The target was pantothenate synthetase from Flavobacteriales.

Target sequence: MKLQKYKKKIDKTKNTVALPRIRYKMKVVETISNLNTELLKHSNKSIGFVPTMGSLHDGHLSLINYAQLKSEIVIVSIFVNPTQFNDPNDFKNYPSNHKNDLDKLSNEKVDIVFIPKSVNEIYASEKPLKIRLDGIDKVMEGKHRKGHFDGVIRVVSLLFSIVRPQFAFFGEKDYQQLLIIKSIAKEHFKSIEVIGCPTKRDKNGLALSSRNLLLNEDDQKKAINLIKILKHCKSLFNNYDNTKLEKDFFEKLKDFSIPEYFEIREISCLKRVEDKTTKQRAFIAAKIGNIRLIDNIELN

Starting minibinder sequence: MSEESRRVIDRLGELIAEGRYLEALEVLLAFARRRGLDILAAEVAEDDWSDMTEEDRRILVDLWREVFRIVREEERRRAAS

Modelled complex:
């Protein structure tokens, strides 16, 4: 293995980086009390937090690697949050495999894994928070998934108050959610820096998602067209009005999916704009088979 | 942490998230060299990284963590003096 020779060749002379002998020991905790015990051991260290609903994939691992680079201690949570599911079948069918997840996290040398023993472990001490969102939560996912963002706000606020990290990492596949989480931190957790990470994709460009496991083979072939539609829109972005692009690409989505929306919005408040110099993204939501998928990309 | 260190960490994080590990290694080596840390730059440049394995990725992450552990310690010392 190529990098093993570099590990062995690291010179111990001045100014040469040596790989340490790392005695690694991942801690898995199931209660807030036990989490606090582990956090106290690291009170002088920066903490990076990667909240997940489990069923880990390379997208989660890329967030964890970014957290490991930016933070001295990395904490991953695994919690399928019932309050953010607007469809009971989506919650019931959400993929879960804690053994496989823990194996992946151990291989990545994650420091602490928080797997709450019950829903009540998270929600028993909840205090309502009010957050000014200026309509960011009322479009796209907020329009089509009533109650979803209310559940996200609740669980993220609780997890932030429990973990109190310096950095929290989220994927840009859920870009609207990322903006809402940044608003939570800005208003109520000012010491937390919320970091959005580029969407990890498979070899065909499909955004990685735990729900991809639920796609049959034919639907997987259809799903790769989501990124193709986004890239095609990007290639035409400077040539056509945003309204025309939205209309045309919504129709194109019907060739392989049941689209819910195709929208172009500026990146800070998710408003529609007509100029081409403001930073903007295109957003898709569509059903392929029985599975609802989302994606987005930068246009400029 | 210095502004340069912050920009480099952010760039590495973007590259890692996109799976662009060879580019991330090049950024890391250039940064380490600027900081007076020589992490085998000449031998890395001669190697073929086109077939990076999962174990290679983990070793790269360990190298990144160690470089920035040293850099964080240096910057803390300078801030204290």
């Amino acid at each position: 293995m190529k990098l093993q020779k570099y590990k062995k060749k690291i010179d111990k002379t001045k100014n040469t980086v040596a790989l340490p002998r790392i005695r690694y020991k991942m801690k898995v905790v199931e209660t807030i009390s036990n989490l606090n015990t582990e956090l106290l051991k690291h009170s002088n260290k920066s903490i990076g937090f990667v909240p997940t609903m489990g069923s880990l994939h390379d997208g989660h691992l890329s967030l964890i690697n970014y957290a490991q680079l930016k933070s001295e201690i990395v904490i991953v949570s695994i919690f399928v949050n019932p309050t953010q599911f607007n469809d009971p079948n989506d919650f019931k069918n959400y993929p879960s495999n804690h053994k496989n997840d823990l194996d992946k996290l151990s291989n990545e040398k994650v420091d602490i894994v928080f797997i709450p023993k019950s829903v009540n472990e998270i929600y028993a001490s909840e205090k309502p928070l009010k957050i000014r969102l200026d309509g960011i939560d009322k479009v796209m996912e907020g329009k089509h998934r009533k109650g979803h963002f209310d559940g996200v706000i609740r669980v993220v606020s609780l997890l932030f108050s429990i973990v109190r990290p310096q950095f929290a990492f989220f994927g840009e596949k859920d870009y609207q959610q990322l903006l809402i989480i940044k608003s939570i931190a800005k208003e109520h957790f000012k010491s937390i820096e919320v970091i959005g990470c580029p969407t990890k994709r498979d070899k065909n460009g499909l955004a990685l998602s735990s729900r991809n496991l639920l796609l049959n083979e034919d639907d997987q072939k259809k799903a790769i067209n989501l990124i193709k539609i986004l890239k095609h829109c990007k290639s035409l972005f400077n040539n056509y009005d945003n309204t025309k692009l939205e209309k045309d690409f919504f129709e194109k989505l019907k060739d392989f999916s049941i689209p819910e929306y195709f929208e172009i919005r500026e990146i800070s408040c998710l408003k529609r704009v007509e100029d081409k110099t403001t930073k903007q993204r295109a957003f898709i939501a569509a059903k392929i088979g029985n599975i609802r998928l989302i994606d987005n990309i930068e246009l400029n | 942490m210095s502004e340069e260190s912050r920009r480099v960490i952010d760039r590495l994080g973007e590259l890692i998230a996109e799976g662009r590990y060879l580019e991330a290694l090049e950024v890391l080596l250039a940064f380490a060299r600027r900081r007076g840390l020589d992490i085998l730059a000449a031998e890395v440049a001669e190697d073929d990284w086109s077939d990076m394995t999962e174990e290679d990725r983990r070793i790269l992450v360990d190298l990144w963590r160690e470089v920035f552990r040293i850099v964080r310690e240096e910057e803390r010392r300078r801030a204290a003096s």

All structures and binding outcomes here were computed predictions, not laboratory measurements.

## Variant 1

With Asp10→Met and Ile39→Leu on the binder, predicted binding was far down against the starting design, which remained the incumbent. Asp10, in helix 1, had formed a hydrogen bond to target Tyr66 and a salt bridge with target Lys70, while Ile39, in helix 3, had no consistent partner. The variant could not be placed reliably. Losing the carboxylate was a plausible cause, although the two replacements were not separated.

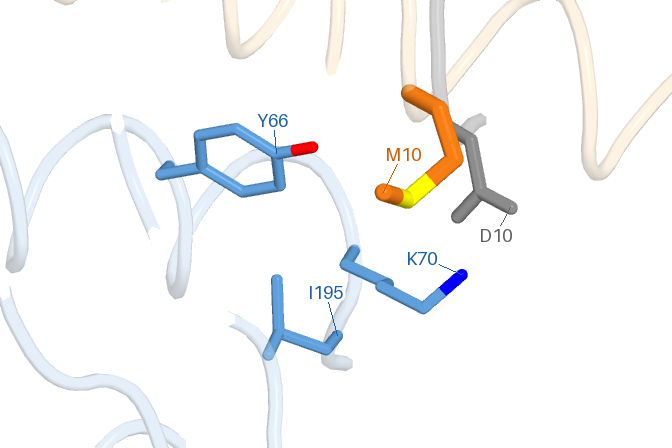
Asp10→Met, with the old side chain gray, the new one orange, and target Tyr66, Lys70 and Ile195 blue. Only one of the repeated predictions is pictured each time, with dashes for its possible hydrogen bonds; a bond that most other predictions lack is treated as absent in the text.

## Variant 2

Ile9→Tyr was predicted to make the binder bind much worse. Ile9, in helix 1, had rested against target Leu69 and Lys70, and with tyrosine no dependable arrangement emerged. The aromatic ring was probably too bulky for that space, and isoleucine stayed.

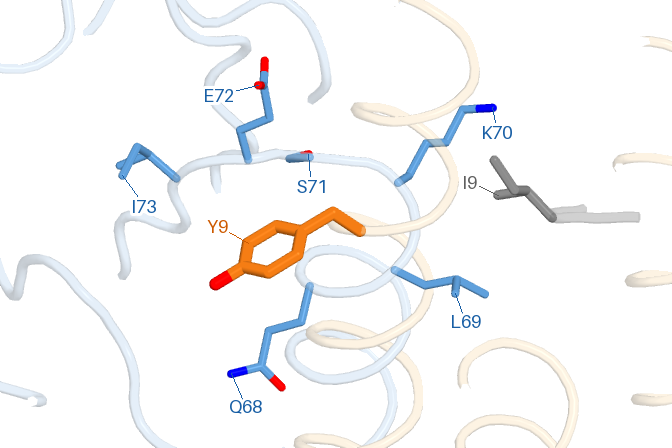
Ile9→Tyr laid onto the earlier design's pose, with target residues Gln68 through Ile73.

## Variant 3

Leu28→Ala with Glu43→Leu was flagged for a large predicted affinity loss and was dropped. Glu43, in helix 3, had touched target Lys9, whereas Leu28, in helix 2, had no regular target contact. The variant's position was uncertain. Alanine may have loosened the binder's own fold, or leucine may have suited the lysine's surroundings poorly.

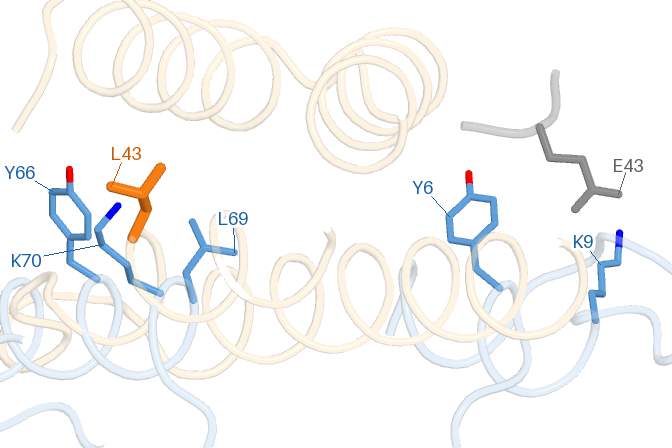
Glu43→Leu laid onto the earlier design's pose, with target residues including Tyr6 and Lys9.

## Variant 4

Ala17→Ile strengthened predicted binding to the target. In helix 1, alanine had reached only target Pro198; isoleucine kept that contact and added target Tyr66 and Cys197. The larger, branched hydrocarbon apparently filled room that a methyl group had left empty. This variant became the incumbent.

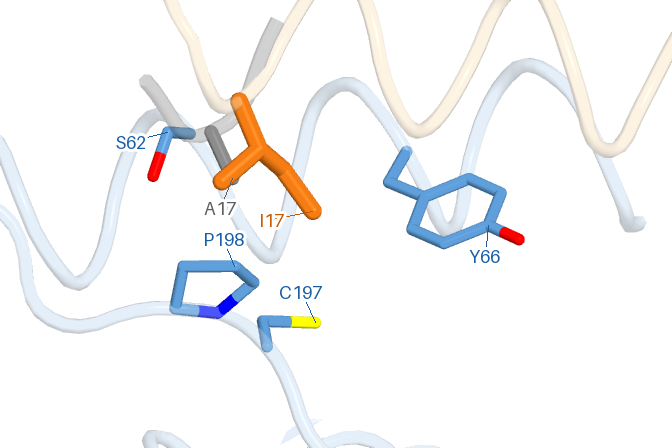
Ala17→Ile with target Ser62, Tyr66, Cys197 and Pro198.

## Variant 5

Leu12→Glu and Arg57→Ala sent computed binding far below the incumbent's, and neither was kept. Leu12, in helix 1, had grazed target Leu69. Arg57, in helix 4, had hydrogen-bonded to target Asn65 and paired with the charge of target Glu108. No trustworthy complex resulted. A charge beside a leucine, the loss of arginine's polar contacts, or both could have been responsible.

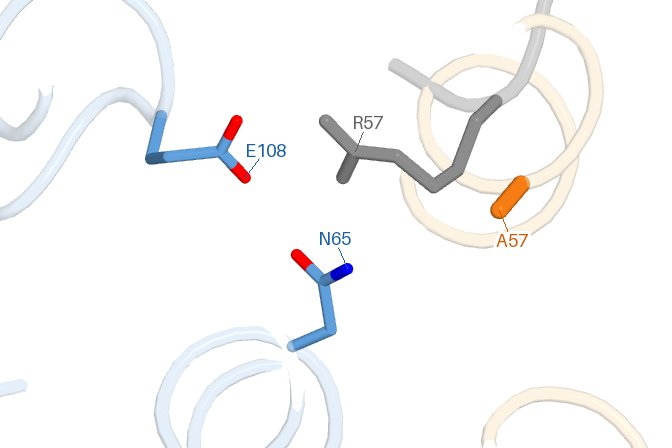
Arg57→Ala with target Asn65 and Glu108.

## Variant 6

With Ile39→Glu, the binder was expected to bind about as well as before. This helix 3 position exchanged contact with target Val17 for contact with target Lys9, without forming a salt bridge. Binder Glu43 also gained packing against target Lys5 and Tyr6, and binder Ile59 against that same tyrosine. The added contacts brought no clear benefit, so the incumbent stood.

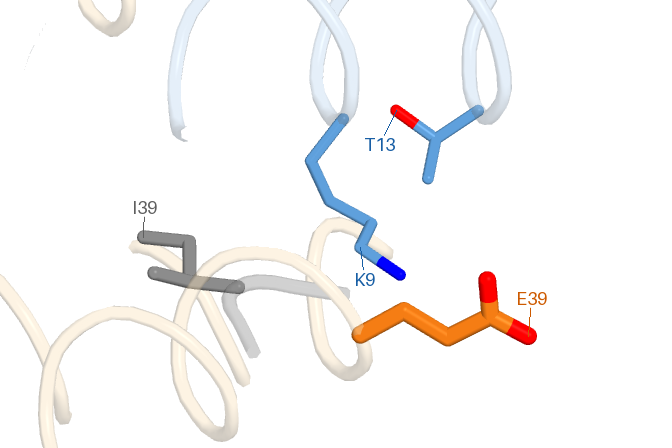
Ile39→Glu with target Lys9 and Thr13, the old binder laid onto the new pose.

## Variant 7

Glu14→Arg with Ile59→Glu registered a predicted affinity gain. In helix 1, Glu14 had lacked a steady partner, and arginine only brushed target Pro198. In helix 4, Ile59 had lain against target Leu3, Gln4 and Lys7; glutamate instead met target Met1 and hydrogen-bonded to the backbone of target Lys2.

Elsewhere, binder Ile17 and Leu63 picked up target Ser62 and Leu3, respectively, while binder Leu40 left target Lys9. Neither replacement could be credited alone, and both entered the incumbent.

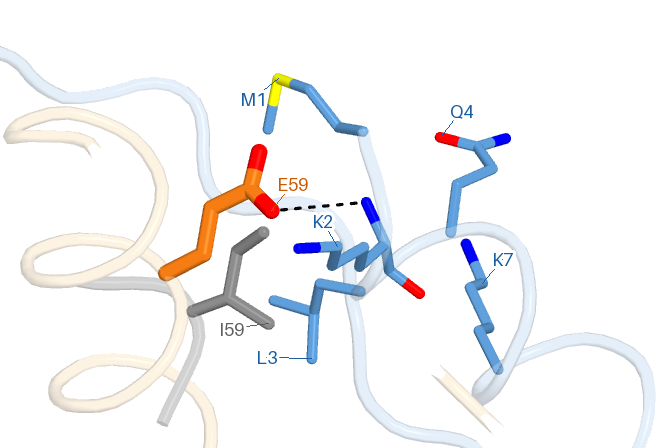
Ile59→Glu with target Met1, Lys2, Leu3, Gln4 and Lys7.

## Variant 8

Ile9→Trp, Ile17→Asp and Val61→His together greatly weakened modelled binding and were discarded. Ile9 had contacted target Leu69 and Lys70, Ile17 had nestled among target Ser62, Cys197, Pro198 and Lys200, and Val61, in helix 4, had met target Asn65. The variant had no well-defined binding mode. Crowding at position 9 and a charge in place of the hydrocarbon at 17 were both reasonable suspects.

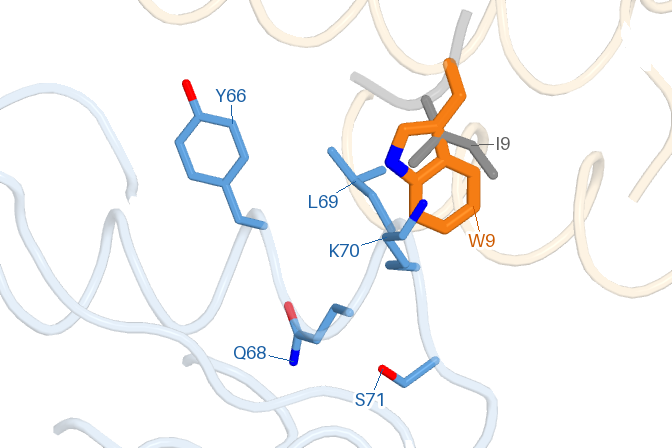
Ile9→Trp with target Tyr66 and Gln68 through Ser71.

## Variant 9

Trp64→Met put predicted binding far above the incumbent's and was carried forward. Both side chains leaned on target Leu69 from helix 4. Binder Asp10 gained packing against target Tyr66, but binder Ile16 lost target Leu69, binder Leu63 lost target Leu3, and binder Glu59 lost its hydrogen bond to the target backbone. These contacts did not explain so large a gain; perhaps flexible methionine fitted more easily than a rigid indole ring.

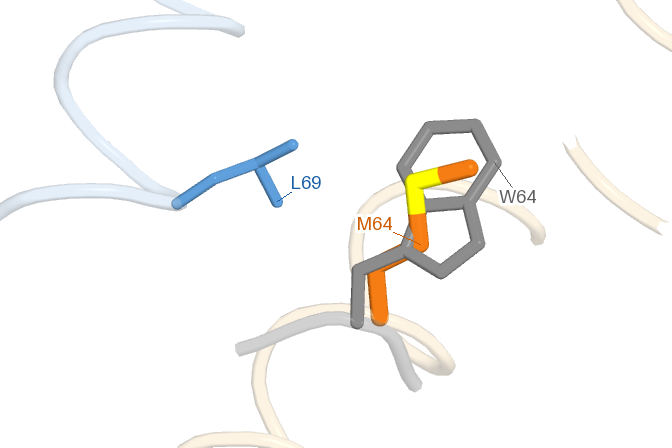
Trp64→Met with target Leu69.

## Variant 10

Asp47→Glu and Ile70→Thr made the binder bind no differently in the prediction, and neither was adopted. At loop position 47, glutamate preserved the salt bridge to target Lys5 and the hydrogen bond to target Tyr6, adding packing on the latter. Position 70, in helix 4, traded a faint contact with target Thr16 for packing on target Lys14. Either acid seemed able to serve the loop.

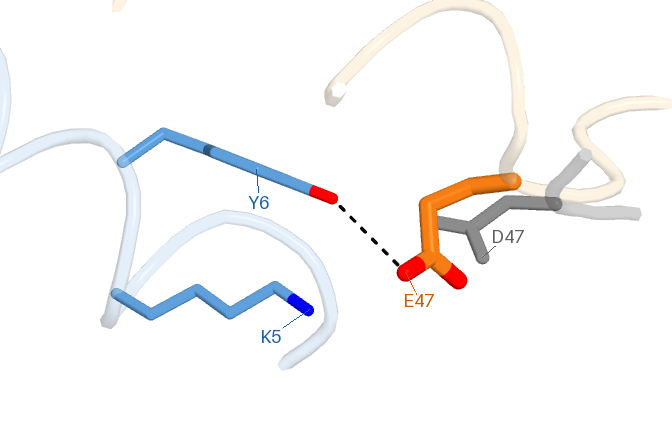
Asp47→Glu with target Lys5 and Tyr6.

## Variant 11

Glu59→Ile came out as roughly neutral for predicted affinity, so Glu59 stayed. Glutamate had touched target Met1 and Leu3, and the restored isoleucine touched only Leu3. The reversal suggested that glutamate was dispensable by this stage. It could not settle the source of the gain in variant 7, because Met64 had since arrived and the hydrogen bond from Glu59 had already gone.

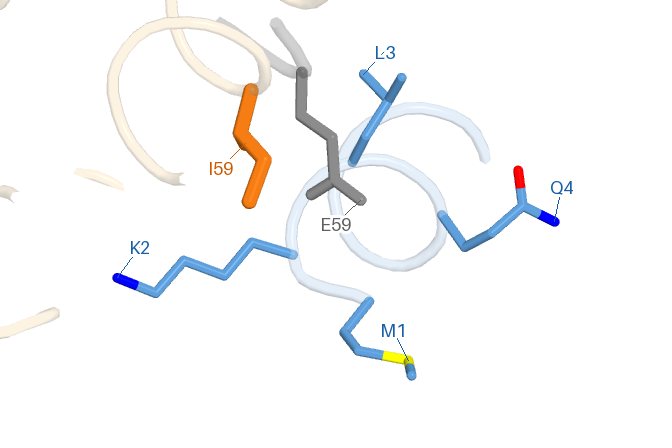
Glu59→Ile with target Met1 through Gln4.

## Variant 12

Ile9→Ala left computed binding essentially unchanged. Alanine still reached target Leu69 and Lys70, and neighbouring binder Asp10 gained packing on that lysine, although binder Arg72 lost its hydrogen bond to the lysine's backbone. The full bulk of isoleucine appeared unnecessary, but with no gain the incumbent kept it.

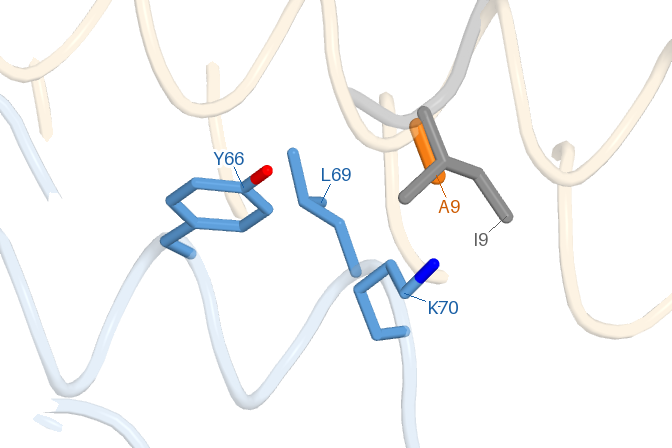
Ile9→Ala with target Tyr66, Leu69 and Lys70.

## Variant 13

With Ile9→Trp alone, predicted binding fell steeply against the incumbent. Isoleucine's fit against target Leu69 and Lys70 gave way to an uncertain placement, and the variant was set aside. Together with the tyrosine and alanine results, this implied a size limit: the position could shrink but could not house a large ring.

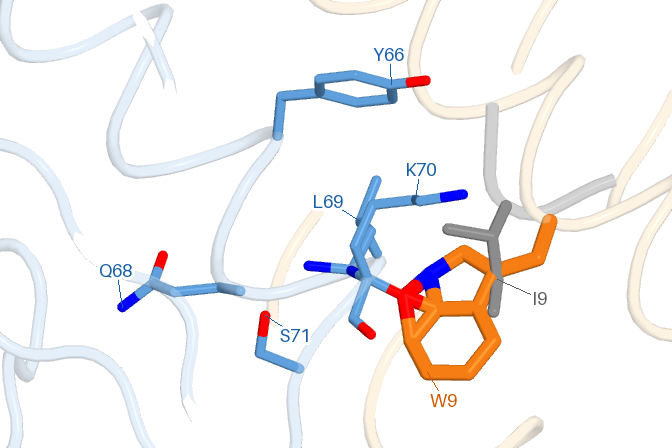
Ile9→Trp with target residues including Tyr66, Leu69 and Lys70.

## Variant 14

Ile9→Phe, Asp47→Trp and Arg72→Gln were predicted to make binding much worse, and none was retained. Asp47 had held target Lys5 and Tyr6, while Arg72, in helix 4, had hydrogen-bonded to the backbone of target Leu69 and Lys70, the residues Ile9 touched. The new complex was too uncertain to read. Another ring at position 9 fitted the proposed size limit, but either polar replacement could also have mattered.

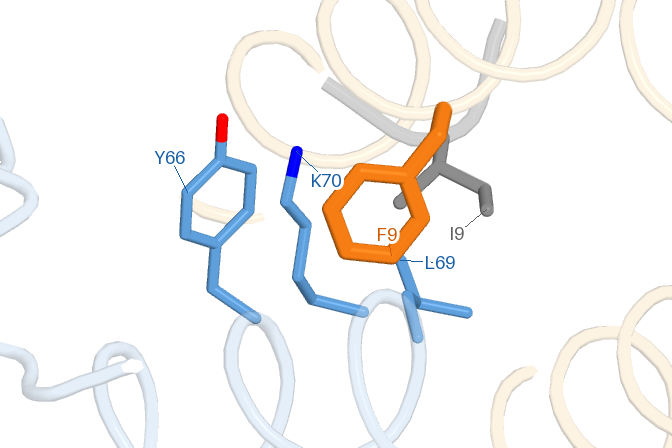
Ile9→Phe with target Tyr66, Leu69 and Lys70.

## Variant 15

Ile39→Glu, Glu43→Gln and Asp62→Tyr were flagged for a predicted affinity gain, and all three joined the incumbent. Position 39 moved from touching target Ile10 to a salt bridge with target Lys9. Glu43 had only skimmed target Tyr6 and Lys9, whereas glutamine packed against the tyrosine and hydrogen-bonded to the backbone of target Lys7. In helix 4, position 62 gave up a salt bridge with target Lys109 and spread its new ring across target Leu3, Ile22 and Lys109.

The binder also shifted, and its Arg57 lost the hydrogen bond to target Asn65. Broader nonpolar packing and the new polar pairings may have outweighed the losses. No replacement could take sole credit, and Ile39→Glu alone had been neutral in an earlier incumbent.

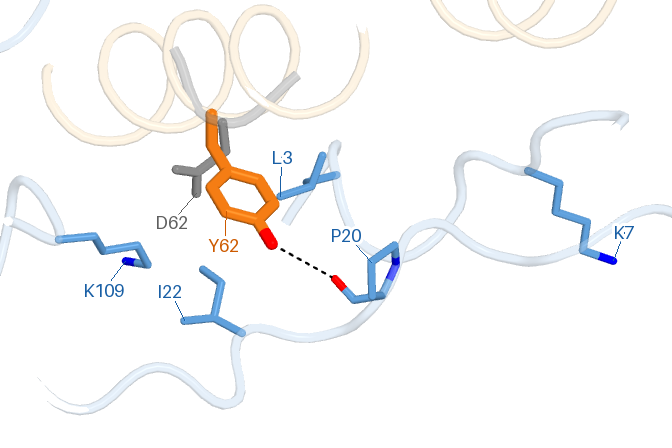
Asp62→Tyr with target Leu3, Lys7, Pro20, Ile22 and Lys109.

## Variant 16

Glu74→Asp left modelled binding about where it was and was not kept. Neither acid at this helix 4 position engaged the target consistently, which probably explained why shortening it mattered little, despite some reshuffling of contacts elsewhere.

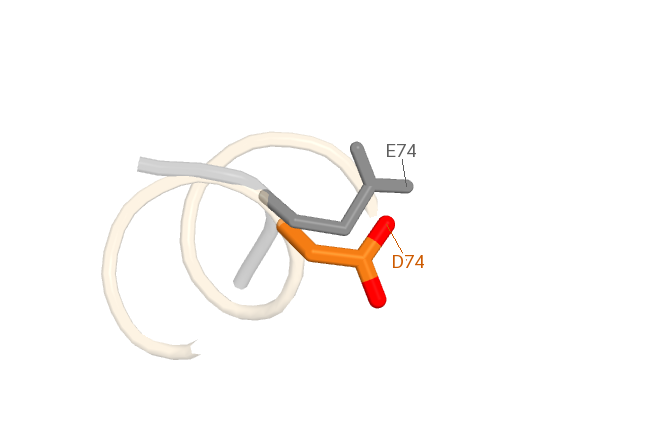
Glu74→Asp, with no target residue near enough to be drawn.

## The final incumbent

Variant 15 ranked best overall, with predicted binding far better than the start's. It carried Glu14→Arg, Ala17→Ile, Ile39→Glu, Glu43→Gln, Ile59→Glu, Asp62→Tyr and Trp64→Met, and its interface was modelled with confidence.

Final sequence: MSEESRRVIDRLGRLIIEGRYLEALEVLLAFARRRGLDELAAQVAEDDWSDMTEEDRRELVYLMREVFRIVREEERRRAAS

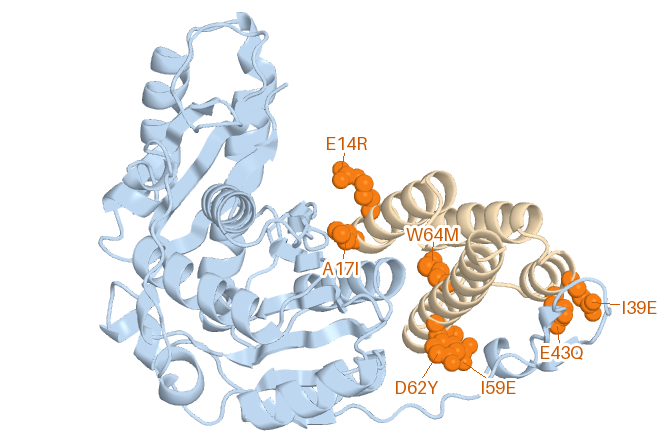
The whole final complex, with the target pale blue, the binder pale orange and side chains that differ from the start as orange spheres.

## What the predictions favored

Around target Leu69, the predictions favored nonpolar side chains of modest bulk: isoleucine or alanine at binder position 9, and methionine over tryptophan at 64. Beside target Cys197 and Pro198, more bulk helped, with isoleucine outranking alanine at binder position 17.

Polar contacts in the best design matched the target's lysines. Binder Asp10 paired with target Lys70, and binder Asp47 with target Lys5, where glutamate had also been tolerated. Binder Arg72 held the target backbone at Leu69 and Lys70. Binder Glu39, Gln43 and Tyr62 were favored as a set, offering an acid, a hydrogen-bonding amide and an aromatic surface. Binder positions 59 and 74 accepted the alternatives tried.

The clearest thing to avoid was an aromatic ring at binder position 9. Removing the acid at 10 or 47, placing an acid at 12 or 17, and removing arginine at 57 or 72 also accompanied large predicted losses, as did Leu28→Ala with Glu43→Leu, but each was tested only alongside other replacements.